# Fitting a nanobody to a TonB C-terminal domain-containing protein

An aspartate juts from a helix in the middle of this site, with two leucines and an arginine on one side and more acidic residues on the other. It belongs to the target, a TonB C-terminal domain-containing protein from *Noviherbaspirillum*.

Target sequence: MLSALAAFPAFAVDPDSFRERVLLARDAQDDEQFHSYTEQMAREAGQHFAHTMRKCWTQSQRDPKPFVLVADIGADGRPHDVAVKPAHGAARCFASGFAAVRYLPPPEYPDRDGFPVMVRIGGHK

Starting nanobody: QVQLVESGGGLVQAGGSLRLSCAASGFKYPIRIMYWYRQAPGKEREWVAAILFSDGYTEYADSVKGRFTISRDNAKNTVYLQMNSLKPEDTAVYYCYVPLRREYWGQGTQVTVSA

This is the structural model for those sequences.
């Protein structure tokens, strides 16, 4: 089993742990009981995501490779266990911006400390 | 008293087949996702397969695609791993795993594939 690694590169995580978290986030997104939360969360967070990506794009590359972010949103709206893949510079920059903000407090996800979410960021235009 | 109990391991010749079972009990909520992992002596634990209970979606490690199939029997609250075309490199202890607030692991079942 993966234990907490003492020296992760910023926001990087091994592929098996990342896959698990993507699947959990997909399950949460596809479950009708959470639809009102996931829709409102996406709506309220969208401007922040767009702003953060513009900042990170300028600082790293003009058109960074696509990446996926996973995180758990605590009951108080604070994100924890934020990770990105691939963990390139713009992705790590985005992860830092993601981690710095409180989001809409989620409903409880059964038997987990936090609500699993994912954000897919594509390199368009 | 959450329990995950694997069974169905054993010794088999290369090219043979085994079916592993993972019986789950004691969970308060319906299981949403279940995994198979394996660990060979002296190596790190390795993901093998996953099944989502919300829509039946499955994923497999590249090393087992086409040879292994994960499935569920709803009536028995049991997940299976059908392993075909077994190779000596599949030799390992196989674990089922449920990723919740606590990580729930079974005790494992030994699979040994002889040349």

All structures and outcomes here are computed, not measured. Each variant swaps binder residues in the template, the best design so far. Numbering is sequential along each chain, not an antibody scheme.

## 1. Asp55 to Ser

In CDR2, Asp55 forms a salt bridge with target Arg26 but lies near target Asp30. Does the Ser variant lose or gain predicted affinity?

It gains a great deal and becomes the template. Ser55 rests against target Asp30, so relief from charge repulsion probably outweighs the lost bridge.

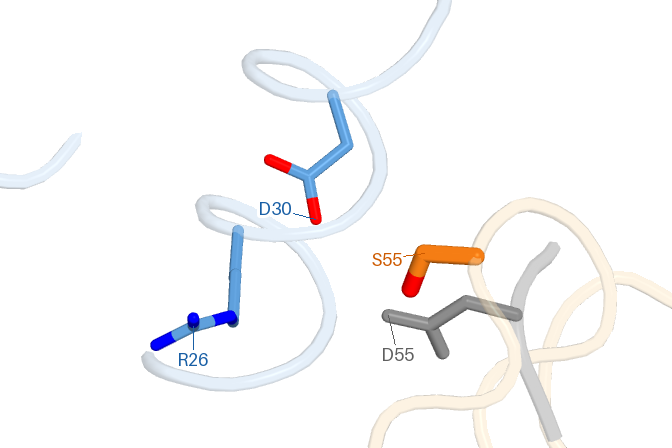
Asp55 (gray) to Ser (orange), with target Arg26 and Asp30 in blue. Each close-up shows one of several predicted models, with close polar atoms joined by dashes; only those that persist from model to model count as bonds in the text.

## 2. Arg32 to Leu

In CDR1, Arg32 forms salt bridges with target Asp27 and Asp31 and hydrogen-bonds to target Tyr109. Does Leu weaken predicted binding?

Yes, severely. The model finds no reliable pose, plausibly because a hydrocarbon side chain can replace none of those polar bonds.

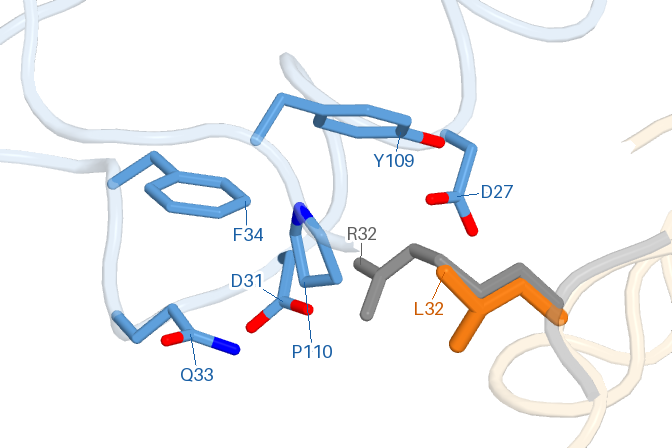
Arg32 to Leu, overlaid on the template's pose, near target Asp27, Asp31 and Tyr109.

## 3. Arg32 to His

The template keeps Arg32 and its links to target Asp27, Asp31 and Tyr109. How does binding fare with His?

Predicted binding is badly impaired, and no convincing complex emerges. Histidine is polar, but probably too short and too rarely charged to engage both aspartates.

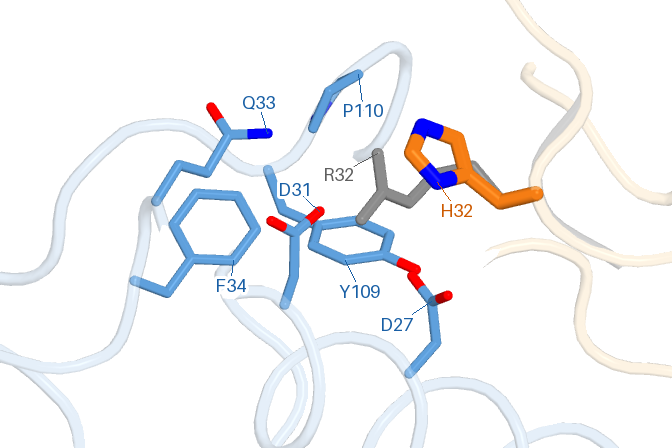
Arg32 to His, overlaid on the template's pose, near target Asp27, Asp31 and Tyr109.

## 4. Leu52 to Ser, Ser55 to Asp

In CDR2, Leu52 lies against target Leu23, Arg26 and Asp27, and Ser55 against target Asp30. Is Ser52 with Asp55 an improvement?

No, it is a predicted step backward. Ser52 hydrogen-bonds to target Asp27, while Asp55 again pairs with target Arg26 beside Asp30. Restored repulsion could explain the loss, leaving Ser52's own effect unknown.

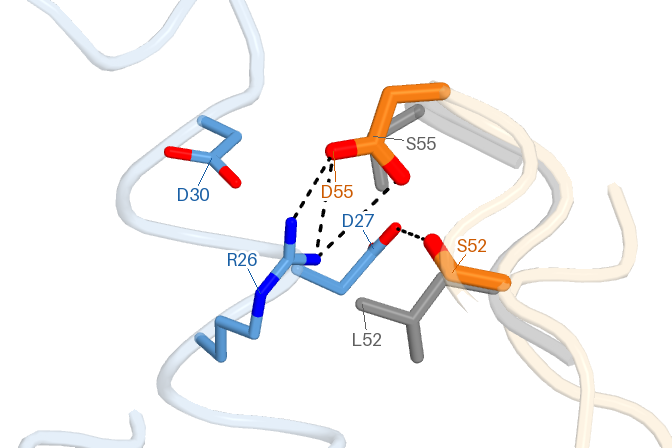
Leu52 to Ser and Ser55 to Asp, with target Arg26, Asp27 and Asp30.

## 5. Tyr57 to Asp

Tyr57 in CDR2 covers target Leu23 and Arg26. What does Asp do to affinity?

It reduces predicted affinity. Asp57 forms a salt bridge with target Arg26 but sits near target Asp30. Like Asp55, it probably suffers repulsion, and the ring's packing is gone too.

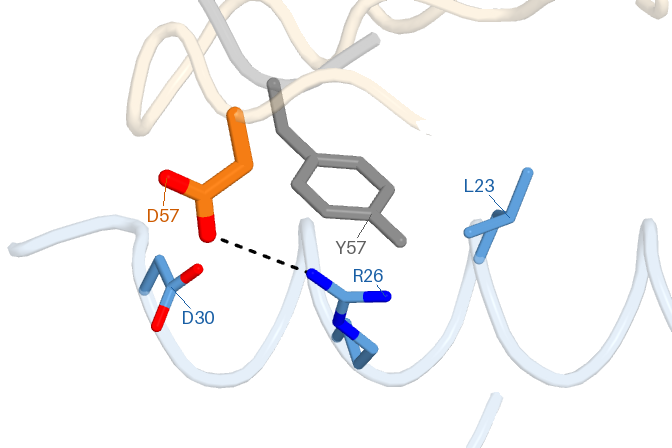
Tyr57 to Asp, with target Leu23, Arg26 and Asp30.

## 6. Arg101 to Phe

From CDR3, Arg101 reaches a target loop, pairing with Asp111 and hydrogen-bonding to the Arg112 backbone. Does the Phe variant lose or gain affinity?

It loses predicted affinity. Phe101 only grazes target Asp111, suggesting that this acidic loop rewards charge and hydrogen bonding over bulk.

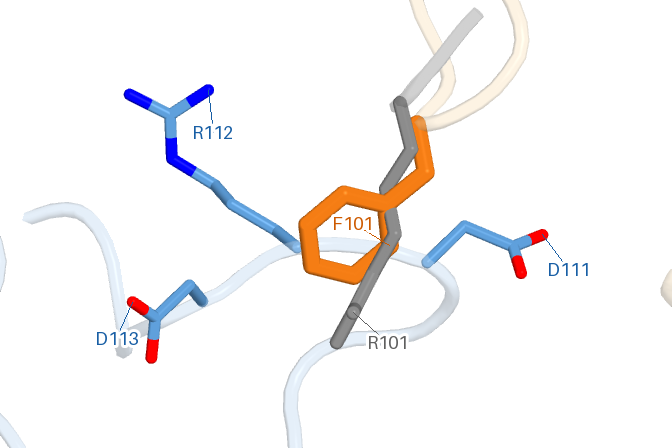
Arg101 to Phe, with target Asp111, Arg112 and Asp113.

## 7. Arg32 to Lys, Tyr57 to His

Arg32 holds target Asp27, Asp31 and Tyr109, while Tyr57 meets target Leu23 and Arg26. Do Lys32 and His57 weaken predicted binding?

Yes, sharply, leaving no trustworthy pose. Lysine keeps the charge but lacks arginine's broad, forked tip, which may matter here. Neither swap is isolated, however.

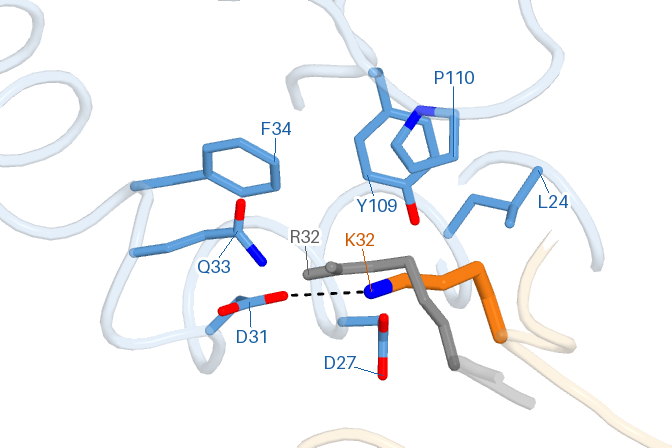
Arg32 to Lys, near target Asp27, Asp31 and Tyr109.

## 8. Ser54 to Ala, Pro99 to Asn

Ser54 in CDR2 hydrogen-bonds to target Asp27, and Pro99 in CDR3 touches target Glu20. What is the outcome with Ala54 and Asn99?

Predicted binding is greatly improved, and both enter the template. Ala54 brushes target Asp27 and Asp31, while Asn99 hydrogen-bonds to target Glu20, which binder Tyr97 now also touches. Asparagine's donor groups, absent in proline, may help, but the credit cannot be divided.

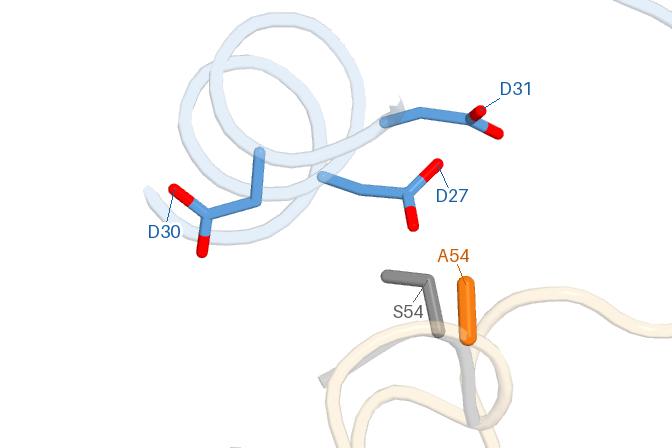
Ser54 to Ala, with target Asp27, Asp30 and Asp31.

## 9. Phe53 to Lys

Phe53 in CDR2 has no consistent target contact. Is Lys an improvement?

No, the prediction is worse. Lys53 makes a backbone hydrogen bond to target Asp27, but the binder shifts. Its Arg32 loses the hydrogen bond to target Tyr109, and its Tyr35 leaves target Leu23. These losses may outweigh any benefit of added positive charge.

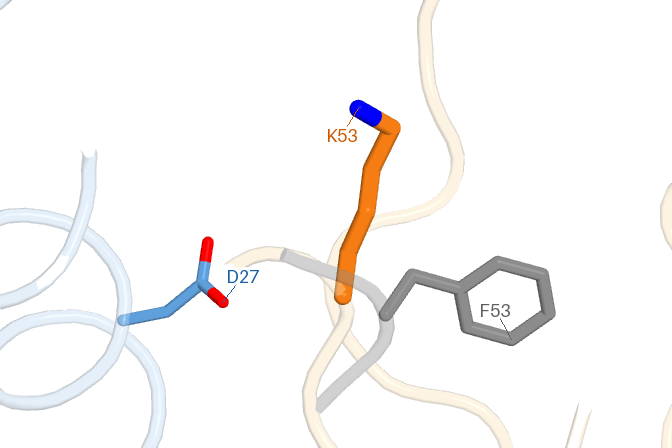
Phe53 to Lys, with target Asp27.

## 10. Ile33 to Val

Ile33 in CDR1 nestles against target Leu23 and Leu24. What does Val do to affinity?

It leaves predicted affinity about the same, so the template stands. Val33 only skims those leucines and target Asp27, but a slightly smaller hydrophobic residue apparently suffices.

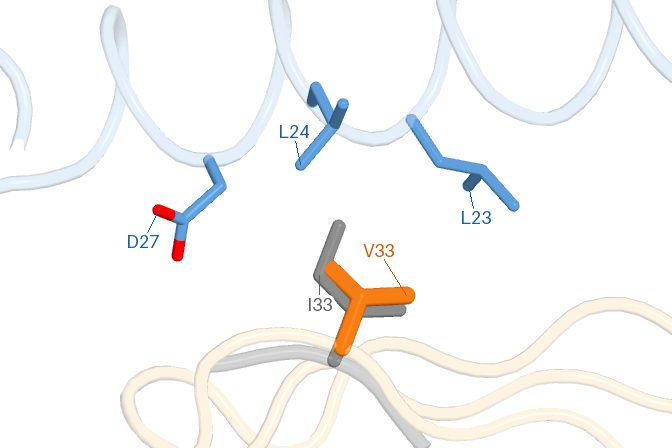
Ile33 to Val, with target Leu23, Leu24 and Asp27.

## 11. Ile33 to Val, Ala50 to Met

Ile33 contacts both target leucines, while Ala50 in CDR2 just reaches target Leu23. Does Val33 with Met50 lose or gain predicted affinity?

It loses heavily, and the model cannot place the binder reliably. Since Val33 alone is tolerated, suspicion falls on Met50, which may crowd the target helix.

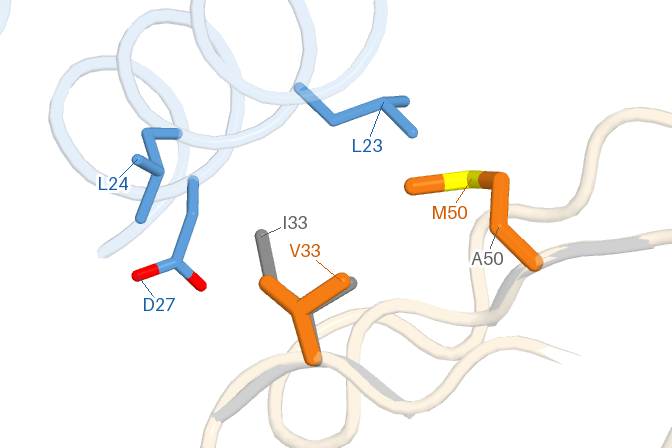
Ile33 to Val and Ala50 to Met, overlaid on the template's pose, with target Leu23, Leu24 and Asp27.

## 12. Leu52 to Ile, Tyr57 to Met

Leu52 and Tyr57 share target Leu23 and Arg26, and Leu52 also meets target Asp27. Do Ile52 and Met57 weaken binding?

No, predicted binding looks unaffected, and the template stays. Ile52 keeps target Asp27 and Met57 keeps target Arg26. A new salt bridge from binder Glu59 to that arginine may offset lost leucine contact.

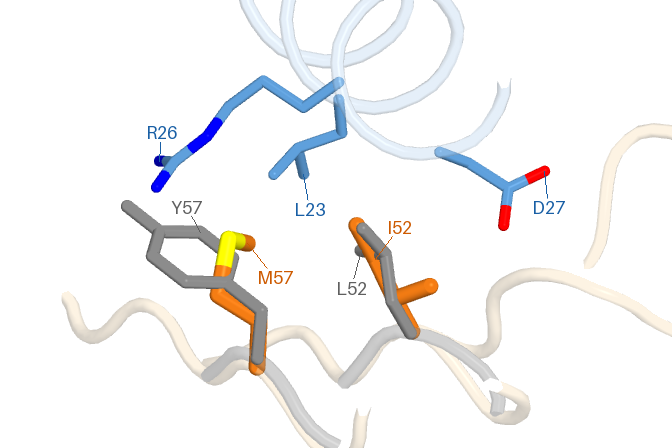
Leu52 to Ile and Tyr57 to Met, with target Leu23, Arg26 and Asp27.

## 13. Tyr35 to Asn

Tyr35 in CDR1 leans on target Glu20 and Leu23. How does binding fare with Asn?

Predicted binding is impaired. Asn35 hydrogen-bonds to target Glu20 but misses target Leu23, which binder Tyr57 and Glu59 also leave. The large ring probably supports packing across this patch.

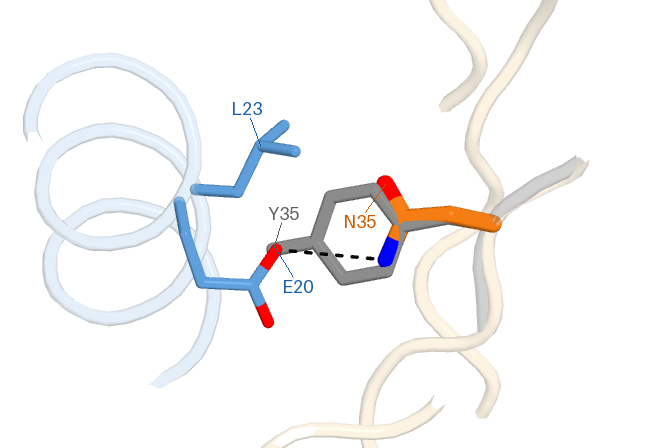
Tyr35 to Asn, with target Glu20 and Leu23.

## 14. Tyr29 to Val

Tyr29 in CDR1 rests on target Asp111. Is Val an improvement?

No, it is predicted to be on par and is not adopted. Val29 touches the same aspartate, so the ring seems dispensable, although binder Arg32 and Leu100 lose some packing against that loop.

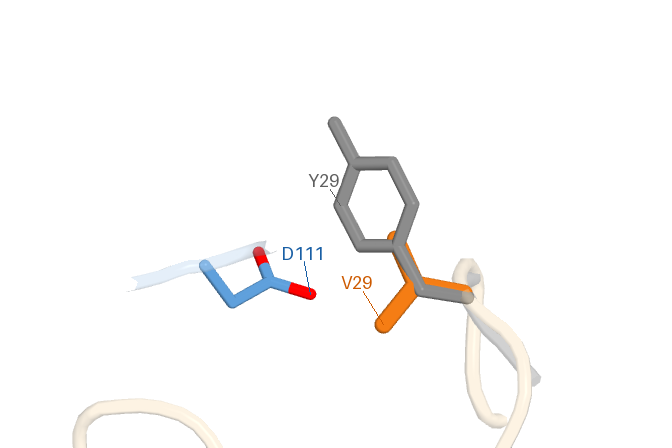
Tyr29 to Val, with target Asp111.

## 15. Leu100 to Asn

Leu100 in CDR3 also touches target Asp111. What does Asn do to affinity?

It leaves predicted affinity essentially alone, and the template keeps Leu. Asn100 preserves the contact, which apparently needs no hydrophobic side chain.

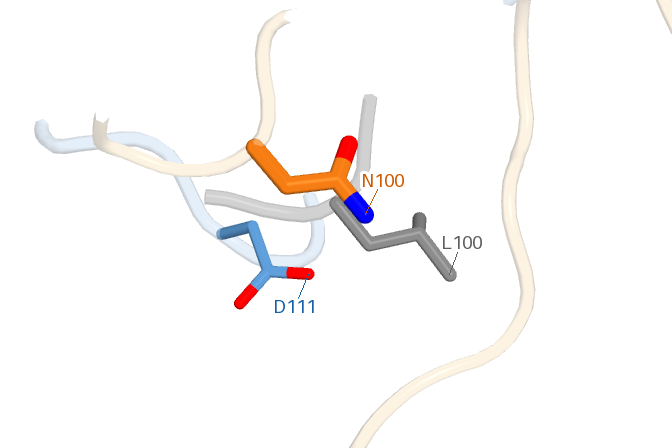
Leu100 to Asn, with target Asp111.

## 16. Leu52 to Thr

Leu52 still spans target Leu23, Arg26 and Asp27. Does the Thr variant lose or gain affinity?

It gains predicted affinity and becomes the template. Thr52 contacts target Leu23 and Asp27, and binder Phe53 adds a backbone hydrogen bond to that aspartate. Binder Arg32 trades target Tyr109 and Pro110 for target Leu24. The shorter side chain may let CDR2 settle closer to the helix.

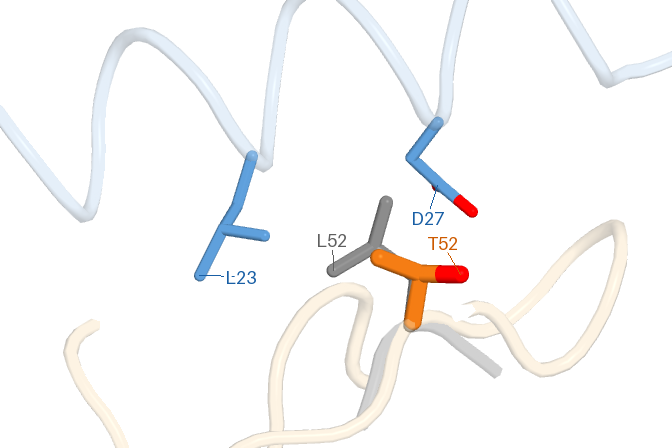
Leu52 to Thr, with target Leu23 and Asp27.

## 17. Ile31 to Pro, Phe53 to Lys

Ile31 in CDR1 makes no lasting target contact, while Phe53 has its backbone bond to target Asp27. Do Pro31 and Lys53 weaken binding?

No, predicted binding looks unaffected, and neither is kept. Pro31 stays off the target, and Lys53 retains the backbone bond. The contacts do not settle why lysine is tolerated now, since both Thr52 and Pro31 differ from variant 9.

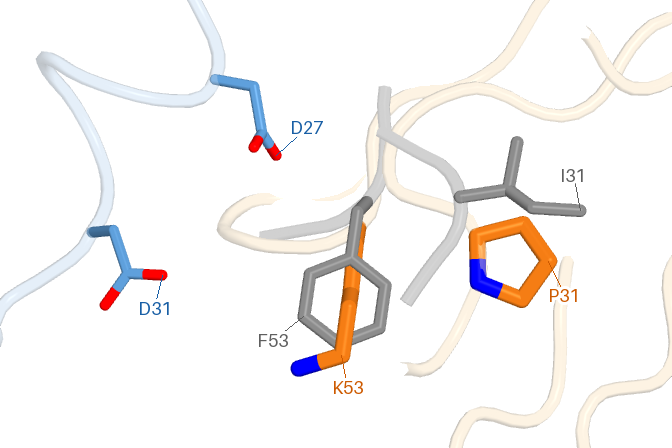
Ile31 to Pro and Phe53 to Lys, with target Asp27 and Asp31.

## What this target wants

The best design is variant 16, which carries Thr52, Ala54, Ser55 and Asn99. It is predicted to bind far better than the start, with a confidently modelled interface.

Final nanobody: QVQLVESGGGLVQAGGSLRLSCAASGFKYPIRIMYWYRQAPGKEREWVAAITFASGYTEYADSVKGRFTISRDNAKNTVYLQMNSLKPEDTAVYYCYVNLRREYWGQGTQVTVSA

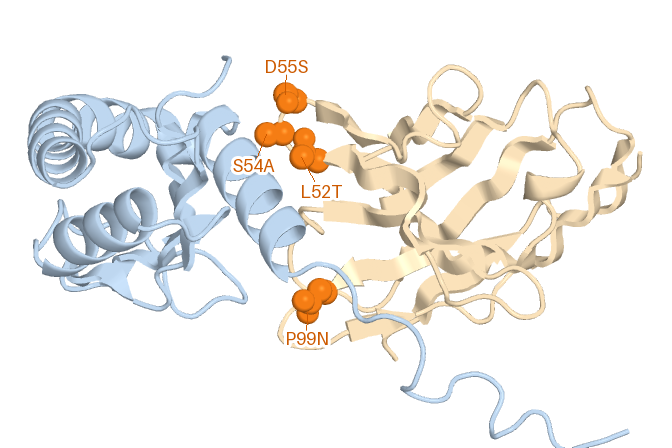
The final complex, with the target pale blue, the binder pale orange and the changed side chains as orange spheres.

The predictions favor arginine at binder position 32, facing target Asp27 and Asp31, and at 101, facing the acidic target loop. Around target Leu23 and Leu24, they favor Ile or Val at binder position 33 and sizeable packing residues such as Tyr at 35 and 57.

In CDR2 they favor small, uncharged side chains: Ala50, Thr52 and Ser55. Ala54 is favored as a pair with Asn99, which hydrogen-bonds to target Glu20. Binder positions 29 and 100 look more permissive.

The predictions discourage replacing Arg32, adding bulk at binder position 50, and placing acids at 55 or 57, where a salt bridge to target Arg26 also brings a like charge close to target Asp30.